The site on this prophage protein posed two chemical problems at once: covering a greasy, largely helical surface, and accommodating the acidic side chains right beside it. The binder was a nanobody, numbered here sequentially, as is the target.

Target: MEKKVIIGGKEVRLVSSGATPIFYKNAFKADFFEDFGEIMEIADTASKAKKGQEMKALLPMFKSGQIAKLYNFMWVYAKNADQSIKPLDEWIESFDEFPLFDFLQELMDLMMSSITTKKG

Starting nanobody: EVQLVESGGGVVQPGGSLRLSCAASGFFLLFYNMYWYRQAAGIERELIARIRLTGRIDYVDSVKGRFTISRDNSENTMYLQMNSLRAEDTGLYYCAKRSSRYGRGSYPIWGQGTLVTVSS

Modelled complex:
């Protein structure tokens, strides 16, 4: 699955693959499926918020560190699409803005395709 | 609906301290590079501090060691702690973010400013 998003005025390609969980673990020393579960909690919180109050519902989650994991997923899918991008911190700093919640649906689609893809 | 509201300005004696606040609405400030600027009468706005998406912080030499930028992402608020204030720190203080458009550079979005006066 491939998605294209505009981040900070730049087009960014995001590609999923069946090997994504292994790449994620190697890059971040963290379990893809465990972190996936935390992203699902963010998405659930956003979907249950009253229209126009998503920001109020999501602000408390910033202190749990869950939001930072969204950067990990974005980077892995961007790296799948373009092997020449820099490591996470350098890559993020190439943008003036990175409004992660604007891309949450695209990210969820890619993440779901990563876990439903059968090998062989 | 994007707004930045500065507060905490006032009159203080040399050597004193003030803490400025920048409350953001309509966006999550965590996802943007955020800036403090100041403007003395008859002079162009001057960048004095920046906090990047990654949390990395830069100061100009004239405030380094005296001013501290910070943010509270769960309150969607950025701060500027100003210590050892000098007469030359007098001016209108602005917080800012930059917005980007596809295929074009970024442009600043400002608050209204808060006045800091350092006088005996």
């Amino acid at each position: 699955m491939e998605k294209k998003v505009i981040i900070g005025g730049k087009e960014v390609r995001l590609v999923s693959s069946g090997a994504t969980p292994i790449f994620y673990k190697n890059a971040f020393k963290a379990d893809f499926f465990e972190d996936f579960g935390e992203i699902m909690e963010i998405a659930d919180t956003a979907s249950k918020a009253k229209k126009g109050q998503e920001m109020k519902a999501l602000l408390p989650m910033f202190k749990s560190g869950q939001i930072a994991k969204l950067y990990n997923f974005m980077w892995v899918y961007a790296k799948n699409a373009d092997q020449s991008i820099k490591p996470l911190d350098e890559w993020i700093e190439s943008f003036d803005e990175f409004p992660l919640f604007d891309f949450l649906q695209e990210l969820m689609d890619l993440m779901m395709s990563s876990i439903t893809t059968k090998k062989g | 609906e994007v707004q930045l509201v500065e507060s905490g300005g006032g009159v203080v004696q040399p050597g004193g301290s003030l803490r400025l606040s920048c409350a953001a609405s309509g966006f999550f400030l965590l996802f943007y590079n955020m800036y403090w600027y100041r403007q003395a009468a008859g002079i162009e706005r001057e960048l004095i501090a920046r906090i990047r998406l990654t949390g990395r912080i830069d100061y100009v030499d004239s405030v380094k060691g005296r001013f501290t930028i910070s943010r509270d992402n769960s309150e969607n608020t950025m701060y500027l702690q100003m210590n050892s204030l000098r007469a030359e720190d007098t001016g209108l203080y602005y917080c800012a973010k930059r917005s980007s458009r596809y295929g074009r550079g970024s442009y600043p979005i400002w608050g209204q400013g808060t006045l800091v006066t350092v006088s005996s």

Every structure and binding outcome here was predicted, and none was measured.

At the start, the binder's CDR1 lay across the hydrophobic surface and made backbone hydrogen bonds to target D96 and F98. CDR2 met target I92 and E93, while CDR3 reached the target loop carrying G8 and G9. Each round mutated the parent sequence, meaning the best design up to that point.

The way I saw it, F28Y with T54M was a large loss for predicted binding. Binder F28 had nestled among target M55, L58, L59, F62 and F101, while binder T54 hydrogen-bonded to target E93. The variant could not be placed reliably. A hydroxyl in greasy surroundings or the missing threonine hydrogen bond could each have been responsible.

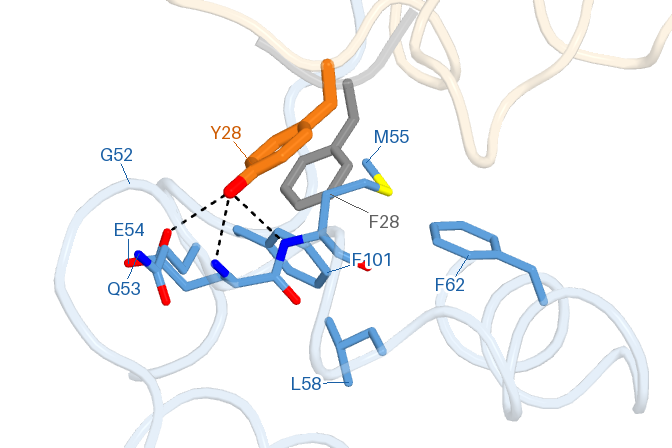
F28Y near target M55, L58, F62 and F101, with the old side chain gray, the new one orange and target residues blue. Dashes in these pictures mark polar contacts in a single prediction; the text goes by what most predictions agree on, which may be fewer bonds.

I flagged F31L with N33K as probably far looser than the parent sequence in the model. Binder F31 had rested against target I67 and F98 through F101, and binder N33 against target D96. These CDR1 residues also supplied both backbone bonds to that stretch. No dependable complex emerged, so I could not divide the blame.

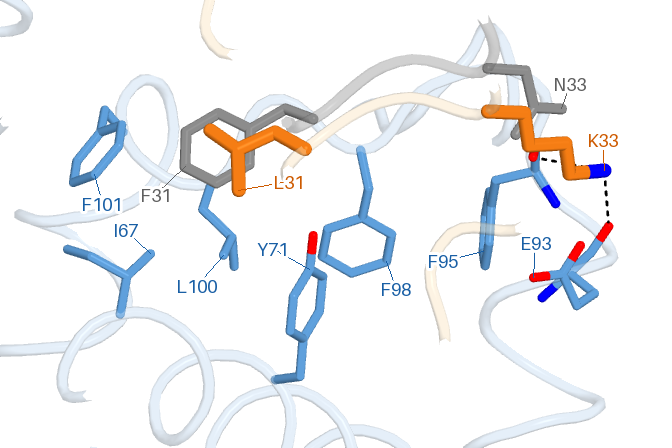
F31L and N33K beside target I67, F95, F98 and F101.

When the binder took on F31Q, the result was essentially no change in predicted binding. Glutamine gave up target I67 but kept the backbone bond to F98 and added hydrogen bonds to the target backbone at L100 and F101. Polar bonding apparently made up for the ring. The parent sequence kept phenylalanine.

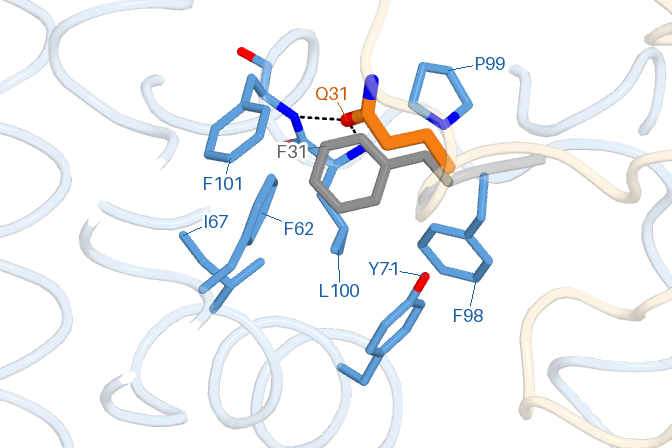
F31Q among target I67, F98, L100 and F101.

The S100I variant seemed, by prediction, to bind about as strongly as the parent sequence. In CDR3, isoleucine retained serine's contact with target G8 and reached E97, but binder S106 lost its hydrogen bond to target D96. The trade looked even, and the mutation was not kept.

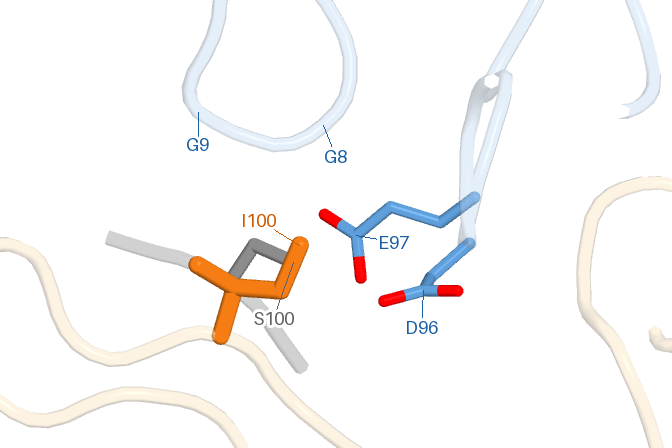
S100I beside target G8, G9, D96 and E97.

I read R56N as a loss for predicted binding. This CDR2 arginine had formed a salt bridge with target E93, which a short, neutral asparagine cannot reproduce. That was the likely cost, although the variant gave no trustworthy structure to inspect.

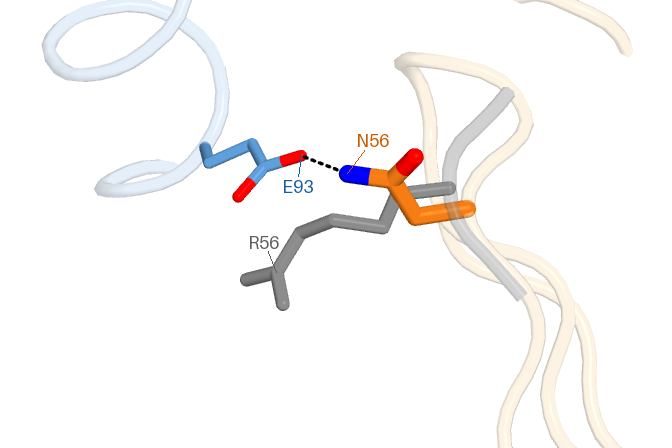
R56N and target E93.

I marked S100H as probably tighter in the model, and it became the parent sequence. Where serine had touched only target G8, histidine also lay against D96 and E97 and hydrogen-bonded to D96. Binder F31 gained target F62, and binder S106 released D96. Both shifts had also accompanied isoleucine, so histidine's own hold on D96 seemed the better explanation.

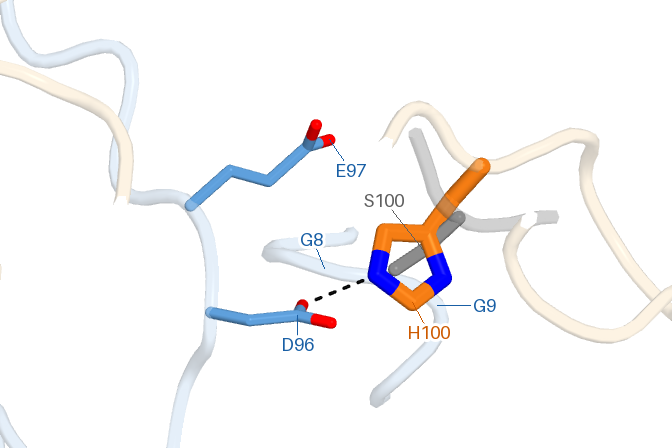
S100H beside target G8, G9, D96 and E97.

With L53E, the result was a large drop in predicted binding. The CDR2 leucine had leaned on target I92, F95 and E97, whereas glutamate merely grazed Y71, I92 and F98. Despite some new contacts elsewhere, binder F31 lost target F98 and P99, including its backbone bond. A carboxylate among hydrophobic and acidic neighbours probably unsettled CDR1 as well.

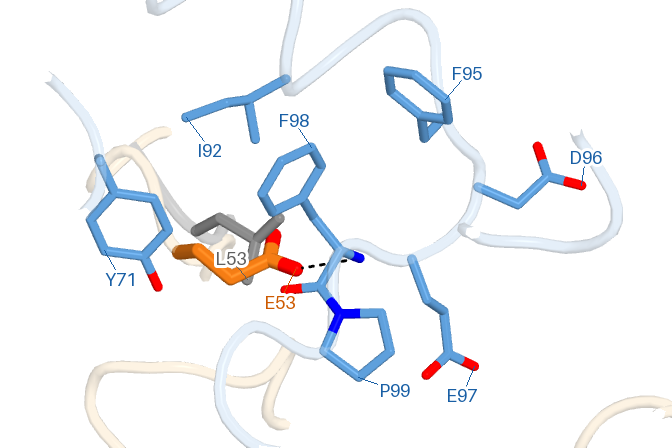
L53E among target Y71, I92, F95, E97 and F98.

The variant carrying R98H and H100Y appeared in the model to bind far less strongly than the parent sequence. Binder residue 98 only brushed target D96 and E97, before and after. Tyrosine at binder position 100 touched target G8 and G9 but surrendered histidine's contacts with both acids. I suspected the tyrosine, though it was never tested alone.

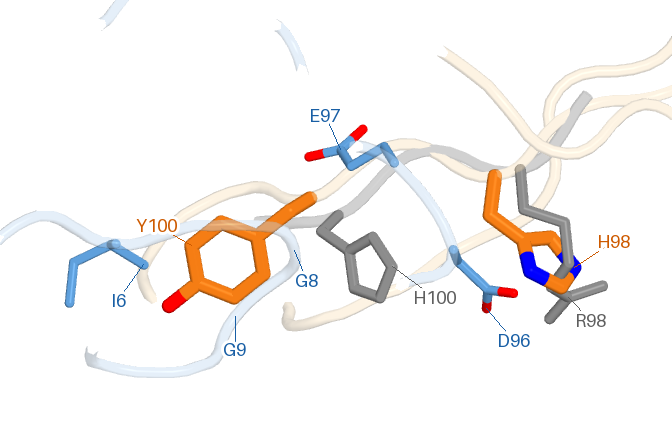
R98H and H100Y near target G8, G9, D96 and E97.

To my eye, F31Y with N33W was a heavy loss for computed binding. Both mutations enlarged binder residues that had sat closely against the target's D96 to F101 stretch. Crowding was plausible, but without a credible placement it remained a guess.

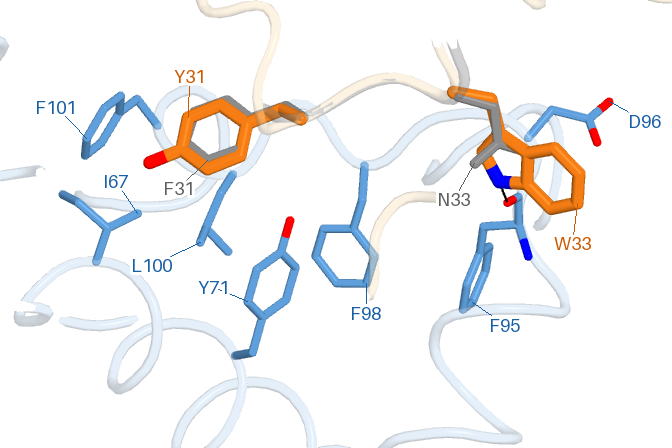
F31Y and N33W near target I67, D96, F98 and F101.

I flagged H100A as probably much looser by prediction. Alanine kept target G8 and made a backbone hydrogen bond to E97, but no longer reached D96, and binder F31 slipped off target F62. This single mutation strengthened the case that the imidazole itself mattered.

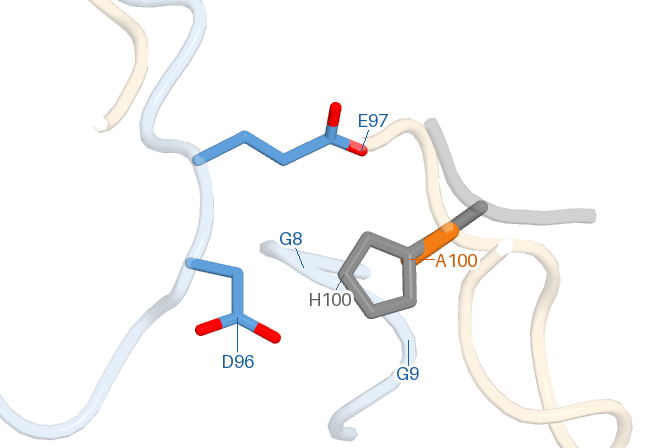
H100A beside target G8, D96 and E97.

Once the binder took on L30V, predicted binding improved, and the mutation was carried forward. Leucine and valine both touched target F62 from CDR1, so the local contacts did not explain the gain. Farther away, binder H100 acquired a hydrogen bond to the backbone of target G8, perhaps because the smaller, branched residue let the nanobody settle differently.

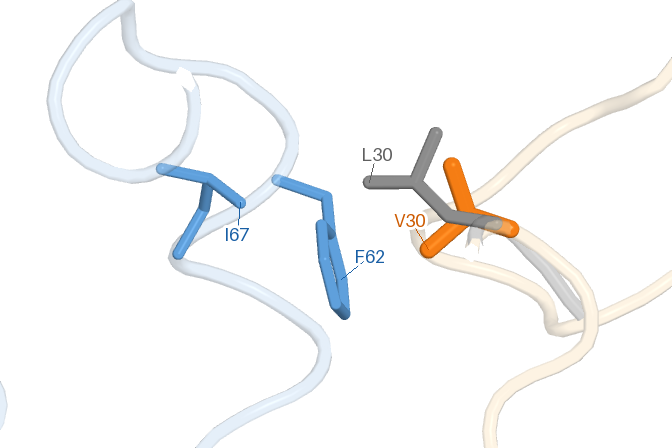
L30V near target F62 and I67.

It seemed from the model that L53M bound about as strongly as the parent sequence. Methionine kept leucine's contacts with target I92, F95 and E97 and added D96 and F98, while binder N33 lost its packing against D96. A flexible hydrophobic chain apparently fitted without offering any advantage, and leucine stayed.

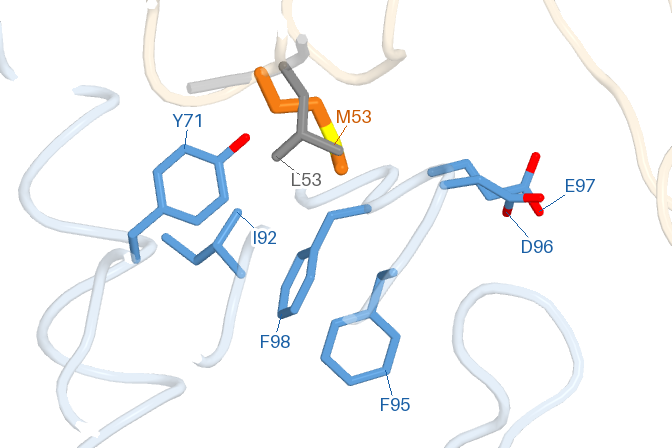
L53M among target I92, F95, D96, E97 and F98.

As I saw it, F31L with L53F was a major loss for predicted binding, and no convincing complex formed. The pair removed the binder's ring from beside target F98 and F101 and introduced another near target I92 and F95. Both rounds containing F31L had now fared badly, but neither isolated it.

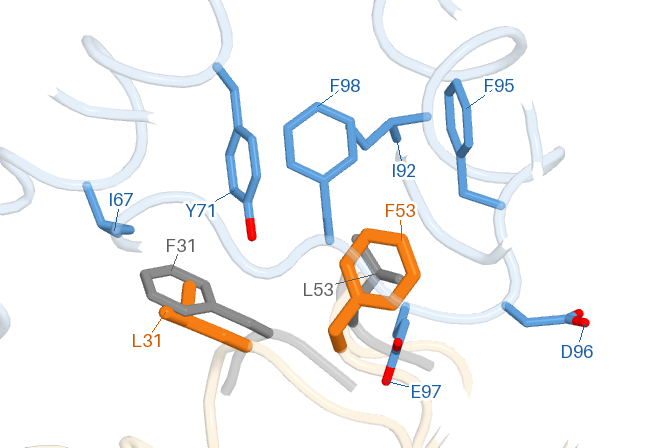
F31L and L53F near target I67, I92, F95 and F98.

I noted T54E as probably looser than the parent sequence in the model. Threonine had touched target I92 and hydrogen-bonded to E93. Glutamate lost both interactions and put its negative charge beside E93. That presumably outweighed the hydrogen bonds gained by binder N33 and R52.

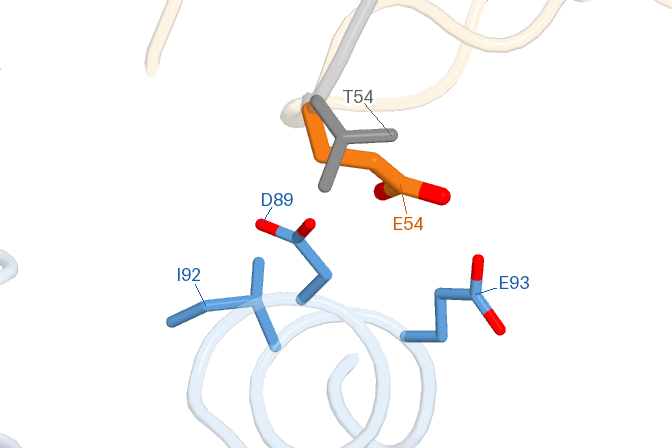
T54E beside target D89, I92 and E93.

When the binder took on R98H and P108L, the result was better predicted binding, and both were kept. Binder H98 settled against target D96 and E97, which arginine had only skimmed. Binder N33 gained a hydrogen bond to target D96, and binder H100 exchanged its bond to target G8 for one from its own backbone to E97. Binder residue 108 made no lasting target contact in either form, though replacing proline might have reshaped CDR3. Neither mutation could take sole credit.

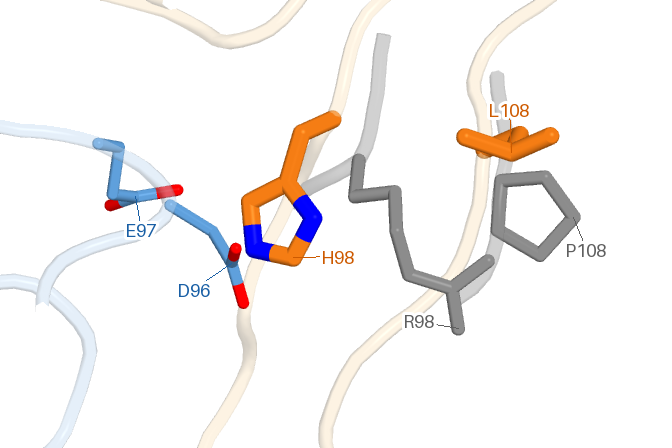
R98H and P108L with target D96 and E97.

The F27L variant seemed, as computed, to bind less strongly than the parent sequence and was dropped. Either side chain only grazed target M55, which explained little. Binder H100 picked up contacts with target D96, but binder N33, R56 and H98 each lost an interaction with the target's acids. The ring may have helped support CDR1.

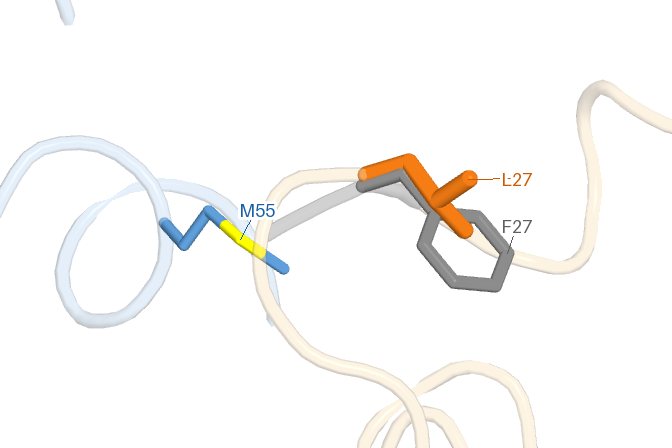
F27L near target M55.

The best design overall carried L30V, R98H, S100H and P108L, and was predicted to bind far better than the starting nanobody.

Final nanobody: EVQLVESGGGVVQPGGSLRLSCAASGFFLVFYNMYWYRQAAGIERELIARIRLTGRIDYVDSVKGRFTISRDNSENTMYLQMNSLRAEDTGLYYCAKHSHRYGRGSYLIWGQGTLVTVSS

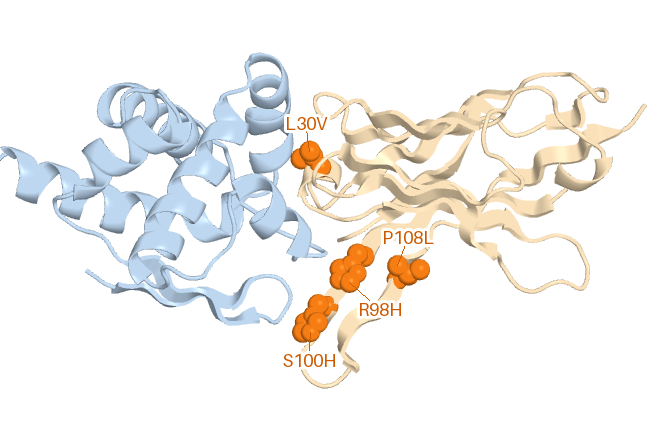
The whole final complex, with the target pale blue, the binder pale orange and side chains that differ from the start as orange spheres.

For this target, the predictions favored a hydrophobic CDR1 face: binder F28 against the patch around target M55 and F62, a compact valine at 30, and phenylalanine at 31, where glutamine was also tolerated. Binder residues 31 and 33 held the target's F98 and D96 through backbone bonds. In CDR2, they favored leucine or methionine at 53, with binder R52, T54 and R56 offering positive charge and a hydroxyl to target E93. In CDR3, they favored histidine at 100, between the target's glycine loop and its acidic loop, and histidine at 98 together with leucine at 108.

They disfavored acids at binder positions 53 and 54, asparagine in place of R56, alanine at 100 and leucine at 27. The paired changes involving binder positions 28, 31 and 33, or tyrosine at 100, also fared poorly, although those warnings applied to the combinations and not to any one residue.